Designing a minibinder for an unannotated Actinomycetes protein

The site on this target, an unannotated protein from an Actinomycetes bacterium (possibly one domain of it), posed a problem of mixed chemistry. A binder had to cover a largely nonpolar helix face while accommodating arginines at one end and an acidic stretch alongside.

Target sequence: MPEPAPAPLAPSDPHRLGQAVGQLGMFSKRAGRICFGIVGALLDGDEVVDVLVQGRFGGEDGVAVATDRRVLFVNDREWKPDVQSLPYVHGLVVKGWQNDRTASLIFEFEGRTTTIEQIGDRELAQRVAALVRTRVA

Starting binder, 63 residues: QNSNEGITITPQKLANFVSVFSGLRAAAGDEGDGDSEEMRRFRRQLRWLQRVLVETRRRAAAA

Modelled complex:
């Protein structure tokens, strides 16, 4: 049984963010590093990350972060990141699509959509969708 | 884009940004390249967060 060390980047691993990042593939870890930092600045003090994915959000490298209270989207768009916050509420719907290489997640609420695509870690995308569906049921 | 009006940045949150990014670079063995494109983009986002911090303090002082 392989024992890849989770990458606890700080002794306390605030928000368990380092642990969640450790589940990503190597390319996603590198592509999302600025976004993971932005997430660290935007999470509430006691907020806990359960799972996250790296992909394309708003046409830029971005992440979708499923926490104990919401799905938080950020990208690293030059000059000003895009940020979206989707709390777990009744009526939030997640849809997924994937092929042999990548996955996409589409979130719909009250006629508005938020999409993250080209997710390389397809199993993590499935975990985000399942978690969201459980929490908004 | 209205996400900025709801964003509050404290010195601790700014420190978290730096700590997470620096820790991830260290874990990957990349910490020696200060001129990379990644570092330039990181510094740009740091400047953005610093501006939000200043605005957060201004709003708090005006209240």
């Amino acid at each position: 049984m392989p024992e890849p060390a989770p990458a606890p980047l700080a002794p306390s691993d605030p928000h368990r963010l380092g642990q969640a990042v450790g589940q990503l593939g190597m390319f996603s870890k590198r592509a999302g590093r600025i976004c993971f930092g932005i997430v660290g600045a935007l999470l509430d003090g006691d907020e806990v990350v359960d799972v996250l994915v790296q992909g394309r959000f708003g046409g830029e490298d971005g992440v979708a972060v499923a926490t104990d209270r919401r799905v938080l989207f950020v990208n690293d768009r030059e000059w000003k990141p895009d940020v979206q916050s989707l709390p777990y509420v009744h009526g939030l719907v997640v849809k997924g699509w994937q092929n042999d290489r990548t996955a996409s997640l589409i979130f719909e609420f009250e006629g508005r959509t938020t999409t993250i695509e080209q997710i390389g870690d397809r199993e993590l995308a499935q975990r985000v969708a399942a978690l969201v569906r459980t929490r908004v049921a | 884009q209205n996400s900025n009006e709801g964003i509050t940045i404290t010195p601790q949150k700014l420190a978290n940004f730096v700590s997470v990014f620096s820790g991830l670079r260290a874990a990957a063995g990349d910490e020696g390249d200060g001129d990379s494109e990644e570092m330039r983009r990181f510094r740009r986002q740091l400047r953005w967060l610093q501006r939000v911090l200043v605005e957060t303090r201004r709003r708090a002082a005006a209240a």

All structures and binding effects here were computed, not measured, and may be mistaken.

Initially, the binder's first helix laid F17, V20, F21 and L24 over target residues R33 to I38. Its second helix reached target D76 to P81, and the connecting loop offered an acid to target R33.

1. With K13E introduced, the predicted verdict for binding was severe impairment. K13, on the first helix, had rested against target A41, and the variant could not be placed reliably. The charge reversal may have brought repulsion from nearby target D44. The starting sequence remained the working design.

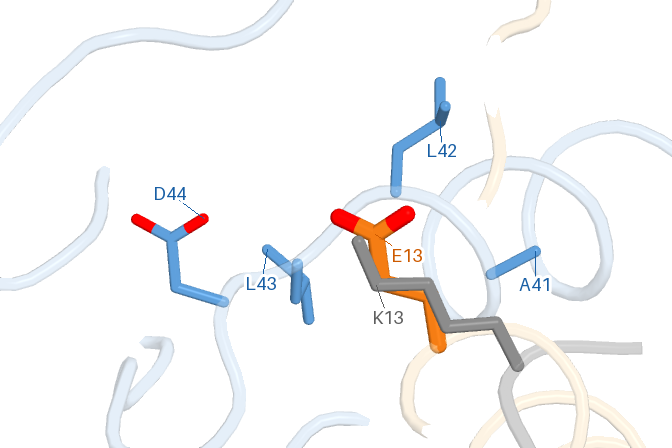
K13E near target A41, L42, L43 and D44, with the old side chain gray, the new one orange and target residues blue. Throughout, dashed lines are the polar contacts of just the one model drawn; the description keeps to bonds found in a majority of the models.

2. For G23Y+G29D+L53Y, the computed binding verdict was strongly unfavorable, and the changes were dropped. None of the three original residues had touched the target consistently, yet no dependable binding mode remained. The contacts did not explain this, though replacing glycines can crowd a helix or restrict a loop.

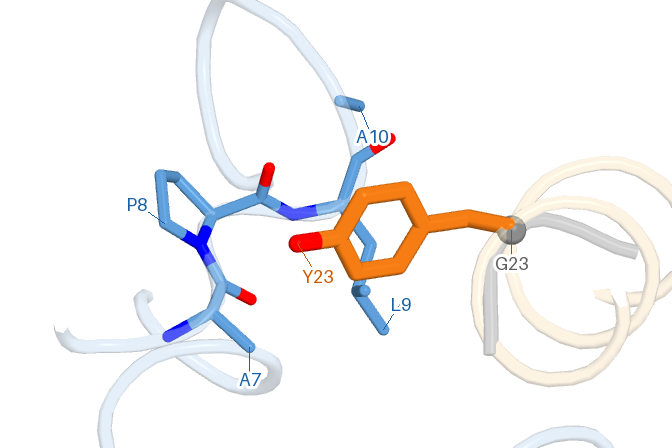
G23Y overlaid on the earlier pose, near target A7, P8, L9 and A10.

3. The computation for D30R+R41A+R44V gave much weaker binding. Binder D30 had formed a salt bridge with target R33. On the second helix, R41 had held both the side chain and backbone of target D76, while R44 had paired with target E78 and leaned on W79. Losing these charge pairs together plausibly left the binder without a defined position, though no single change could be blamed. The set was discarded.

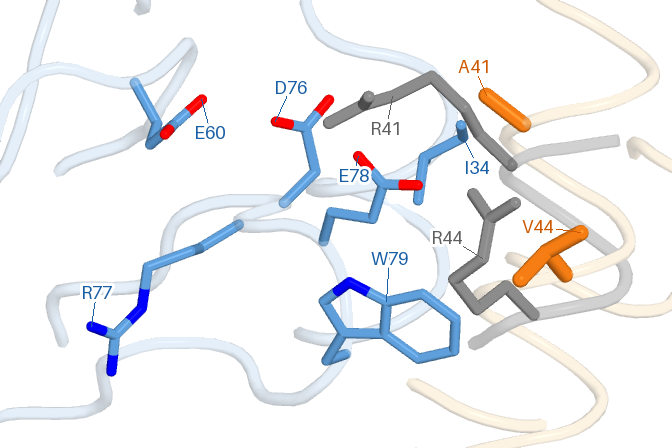
R44V and R41A overlaid on the earlier pose, with target E60, D76, E78 and W79.

4. The R41Y variant was predicted to bind far worse, so arginine stayed. This change alone was enough to leave the docking uncertain. Tyrosine offers bulk and a hydroxyl but no positive charge, which suggested that the arginine's salt bridge and backbone hydrogen bond to target D76 were hard to replace.

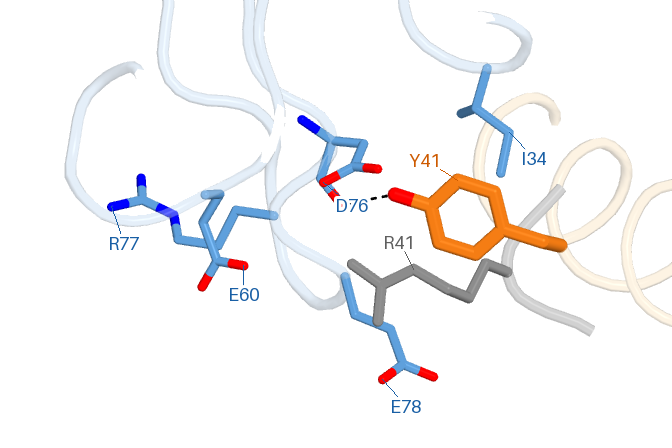
R41Y among target I34, E60, D76, R77 and E78.

5. In the S3D+V20I variant, modelled recognition of the target was better. Binder position 3, in the N-terminal tail, only grazed target V83 before and after. On the first helix, I20 kept valine's contacts with target F36 and G37 but lost L17, while binder I9 gained target A41. The larger side chain may have adjusted how the helix sat, although the two changes were not tested separately. Both entered the working design.

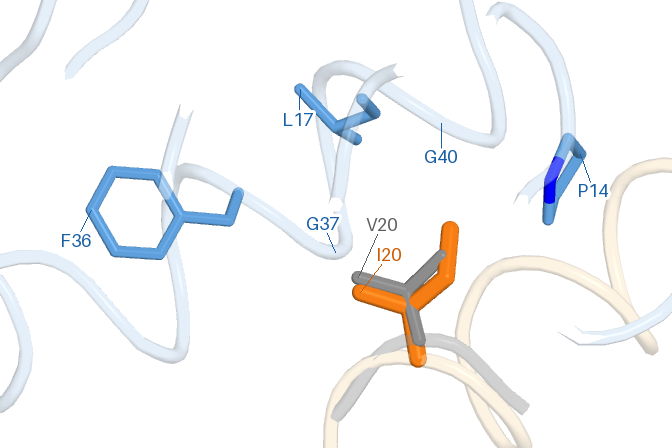
V20I with target L17, F36, G37 and G40.

6. With the binder carrying Q1D+D3W+N4Y, its affinity was expected to fall. Residue 1 exchanged glancing contacts with target Q84 and R112 for one with K80. Binder W3 now lay against target K80 and V83, but Y4 lost the asparagine's contact with K80. The tryptophan's added packing apparently did not cover the costs of remodelling the tail, and the working design was unchanged.

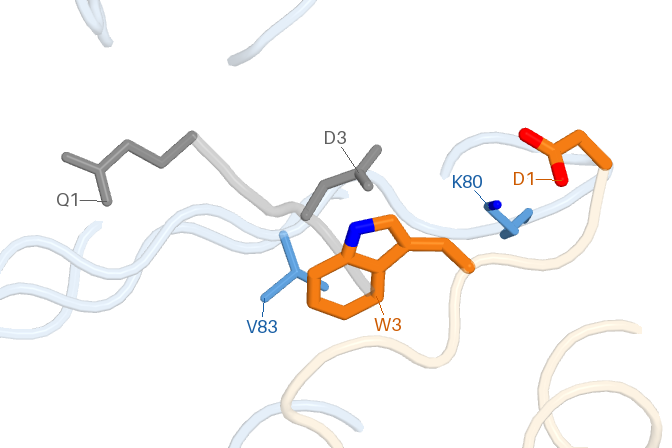
Q1D and D3W near target K80 and V83, with the old binder overlaid on the new pose.

7. When F21L+R44P was introduced, the predicted verdict was a large impairment, and neither change was kept. Binder F21 had covered target R33 and I34, and R44 had engaged target E78 and W79. No convincing complex emerged for the variant. Proline removed a charge and probably disturbed the second helix, but the loss of the aromatic ring could also have contributed.

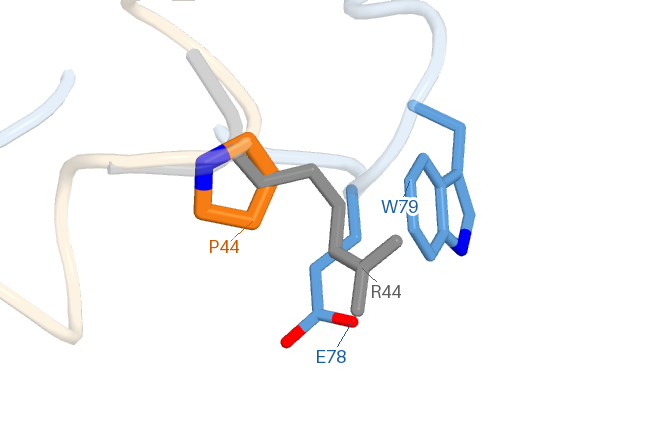
R44P beside target E78 and W79.

8. For D30E, the modelled binding verdict was neutral. In the working design, this loop aspartate bridged to both target R30 and R33, and glutamate did the same. A loop facing flexible arginines could presumably absorb the extra methylene. Aspartate was retained.

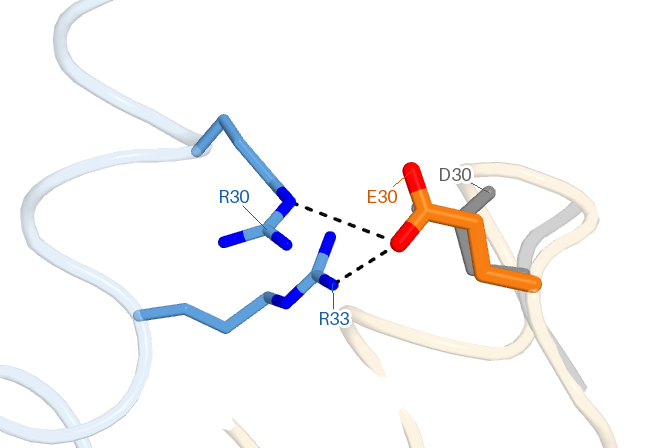
D30E with target R30 and R33.

9. Computed binding for R25Q+F42H was far weaker, and the pair was rejected. Binder R25 had lain against target R33 despite their like charges, while F42, on the second helix, had just brushed target I34. Removing a repulsion might have seemed helpful, yet the variant found no clear seat. Either the arginine's packing mattered or histidine unsettled the binder's own hydrophobic packing, or perhaps both.

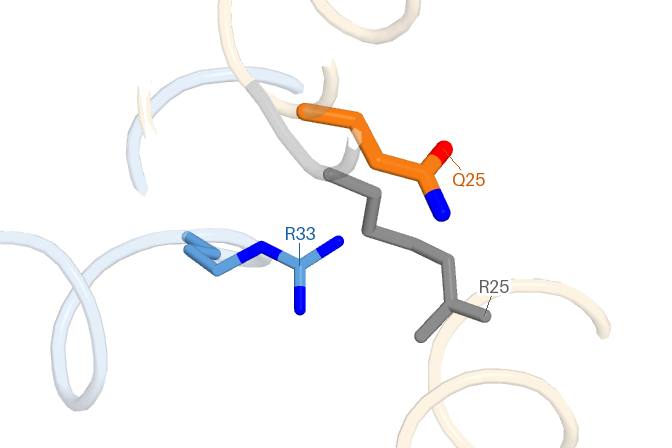
R25Q beside target R33.

10. For F17R+R51W, the predicted interface was far worse, and the working design stood. Binder F17 had covered target G37 and I38, whereas R51 had only skimmed target W79. The variant's placement was unreliable. Forcing a charge onto the nonpolar helix face seemed the likelier cause, though this trial did not isolate it.

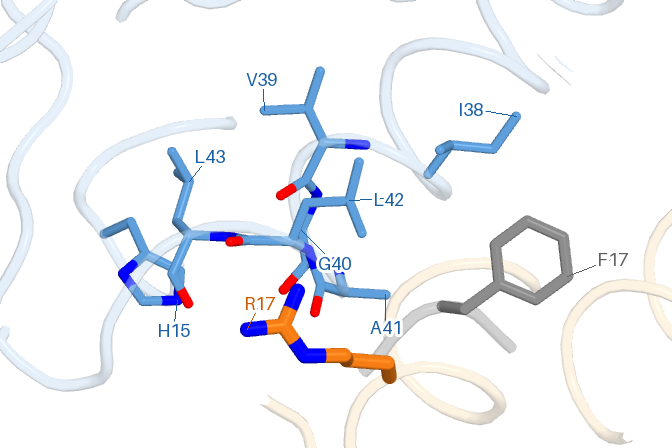
F17R overlaid on the earlier pose, with target H15 and I38 through L43.

11. In the Q45I variant, predicted recognition of the target was better. On the second helix, glutamine had touched target I34, I38 and P81 and hydrogen-bonded to the backbone of D76 and R77. Isoleucine gave up those bonds and nestled against target I38, D76 and P81, while binder R41 gained packing with target I34 and D76. This recess appeared to reward a nonpolar fit more than hydrogen bonds, which carry a cost in shedding water. I45 joined the working design.

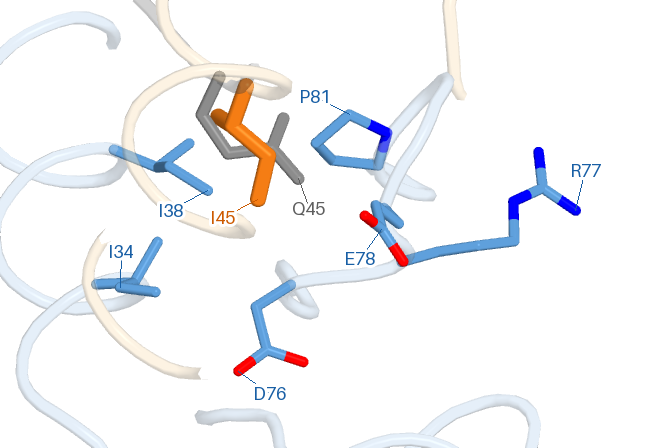
Q45I among target I34, I38, D76, R77 and P81.

12. With D30E in this updated binder, affinity was expected to hold steady. Either acid again paired with target R30 and R33, suggesting that side-chain length mattered little here. The working design kept D30.

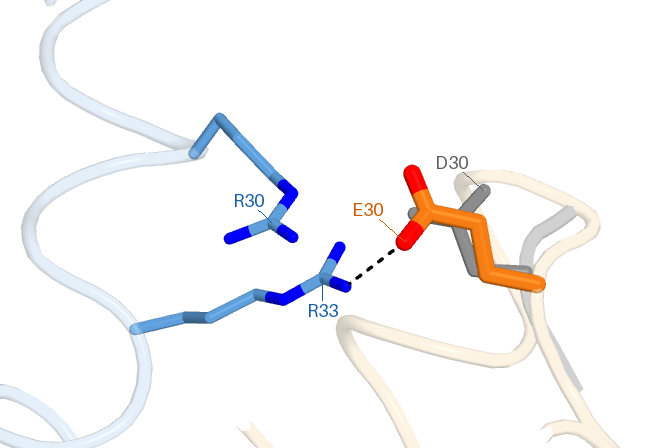
D30E beside target R30 and R33.

13. With I7N+F21T+R25M introduced, the computed verdict was severe impairment, and the set was dropped. Binder I7 had tied the tail to target V83, F21 had covered target R33 and I34, and R25 had flanked that same arginine. Making two hydrophobic contacts polar could explain why no settled complex appeared, but a cost from losing R25 could not be excluded.

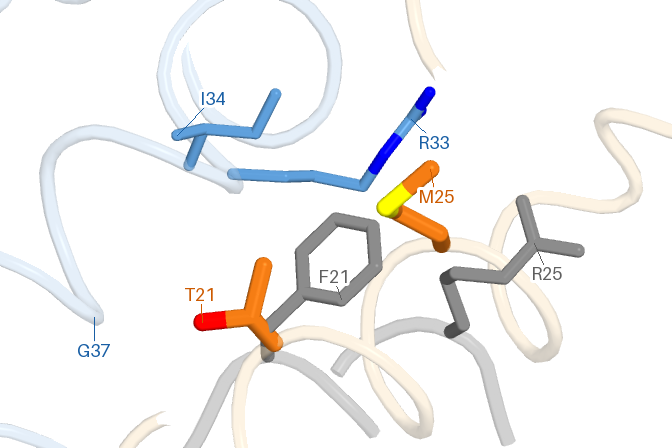
F21T and R25M near target R33, I34 and G37.

14. For F17M+D30E+L49A, the predicted binding verdict was favorable. Binder M17 kept the contacts with target G37 and I38 and added A41, and E30 preserved the bridges to target R30 and R33. Binder L49 by then had no persistent target contact, nor did alanine. Elsewhere, binder I9 gained target L42, and binder E38 gained a bridge to target R30. Flexible methionine may have followed the helix surface better than a rigid ring, but its effect was not separated from the others. All three entered the working design.

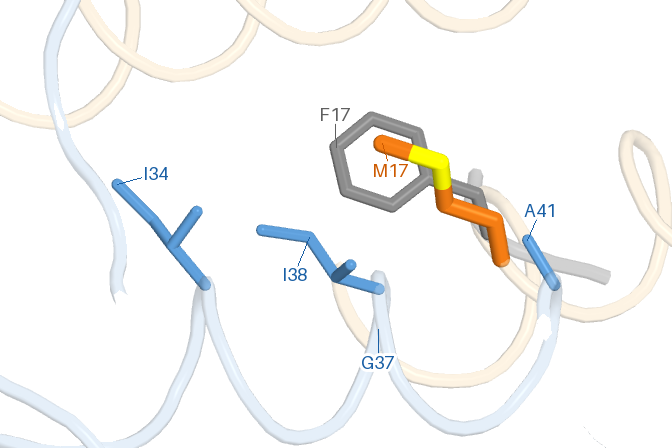
F17M with target I34, G37, I38 and A41.

15. The computation for F21E gave weaker binding. Glutamate still lay against target R33, without forming a salt bridge, and lost the ring's contact with target I34. A new bridge from binder D3 to target K80 and packing of binder E30 on target R30 did not compensate. The position seemed to need broad nonpolar cover more than an opposite charge, and F21 stayed.

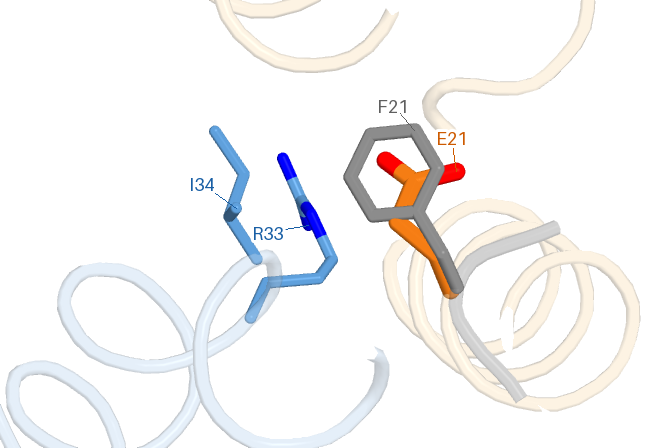
F21E beside target R33 and I34.

16. The K13W+E30Q+R41Q variant was predicted to bind far worse and was set aside. Binder K13 had touched target A41, E30 had paired with target R30 and R33, and R41 had bridged target E60 and D76. No trustworthy arrangement remained. Neutralizing both sets of salt bridges was a plausible cause, although the bulky tryptophan may have added to the damage.

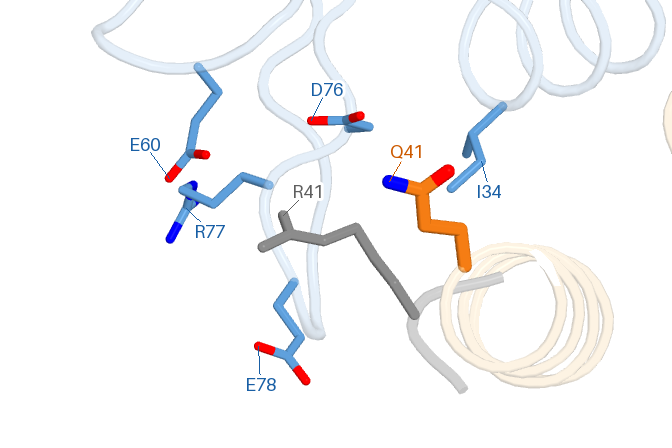
R41Q overlaid on the earlier pose, with target I34, E60, D76 and E78.

The best design came from trial 14 and carried S3D+F17M+V20I+D30E+Q45I+L49A. It was predicted to bind far better than the start, with a confidently modelled interface.

Final sequence: QNDNEGITITPQKLANMVSIFSGLRAAAGEEGDGDSEEMRRFRRILRWAQRVLVETRRRAAAA

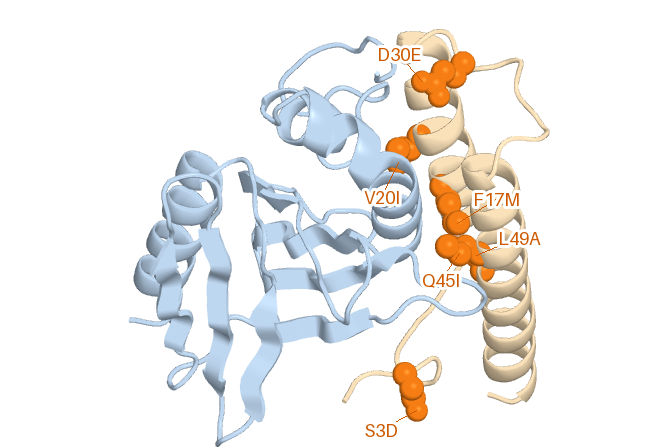
The final complex, with the target pale blue, the binder pale orange and side chains that differ from the start as orange spheres.

Overall, the predictions favored a nonpolar center with matched charges around it. Binder M17, I20, F21 and L24 covered the target helix, I45 fitted between target I38 and P81, and binder I7, I9 and W48 extended the packing. Single changes supported phenylalanine over glutamate at position 21 and isoleucine over glutamine at 45, whereas M17 and I20 were favored only in combination with other changes.

At the edges, the favored designs set binder acids at 30 (of either length) and 38 against target R30 and R33, and binder R41 and R44 against target E60, D76 and E78. Every variant lacking R41 fared far worse. The predictions argued against replacing it or putting an acid at binder position 13 or 21 and, less directly, against a charge at 17 or a proline in the second helix.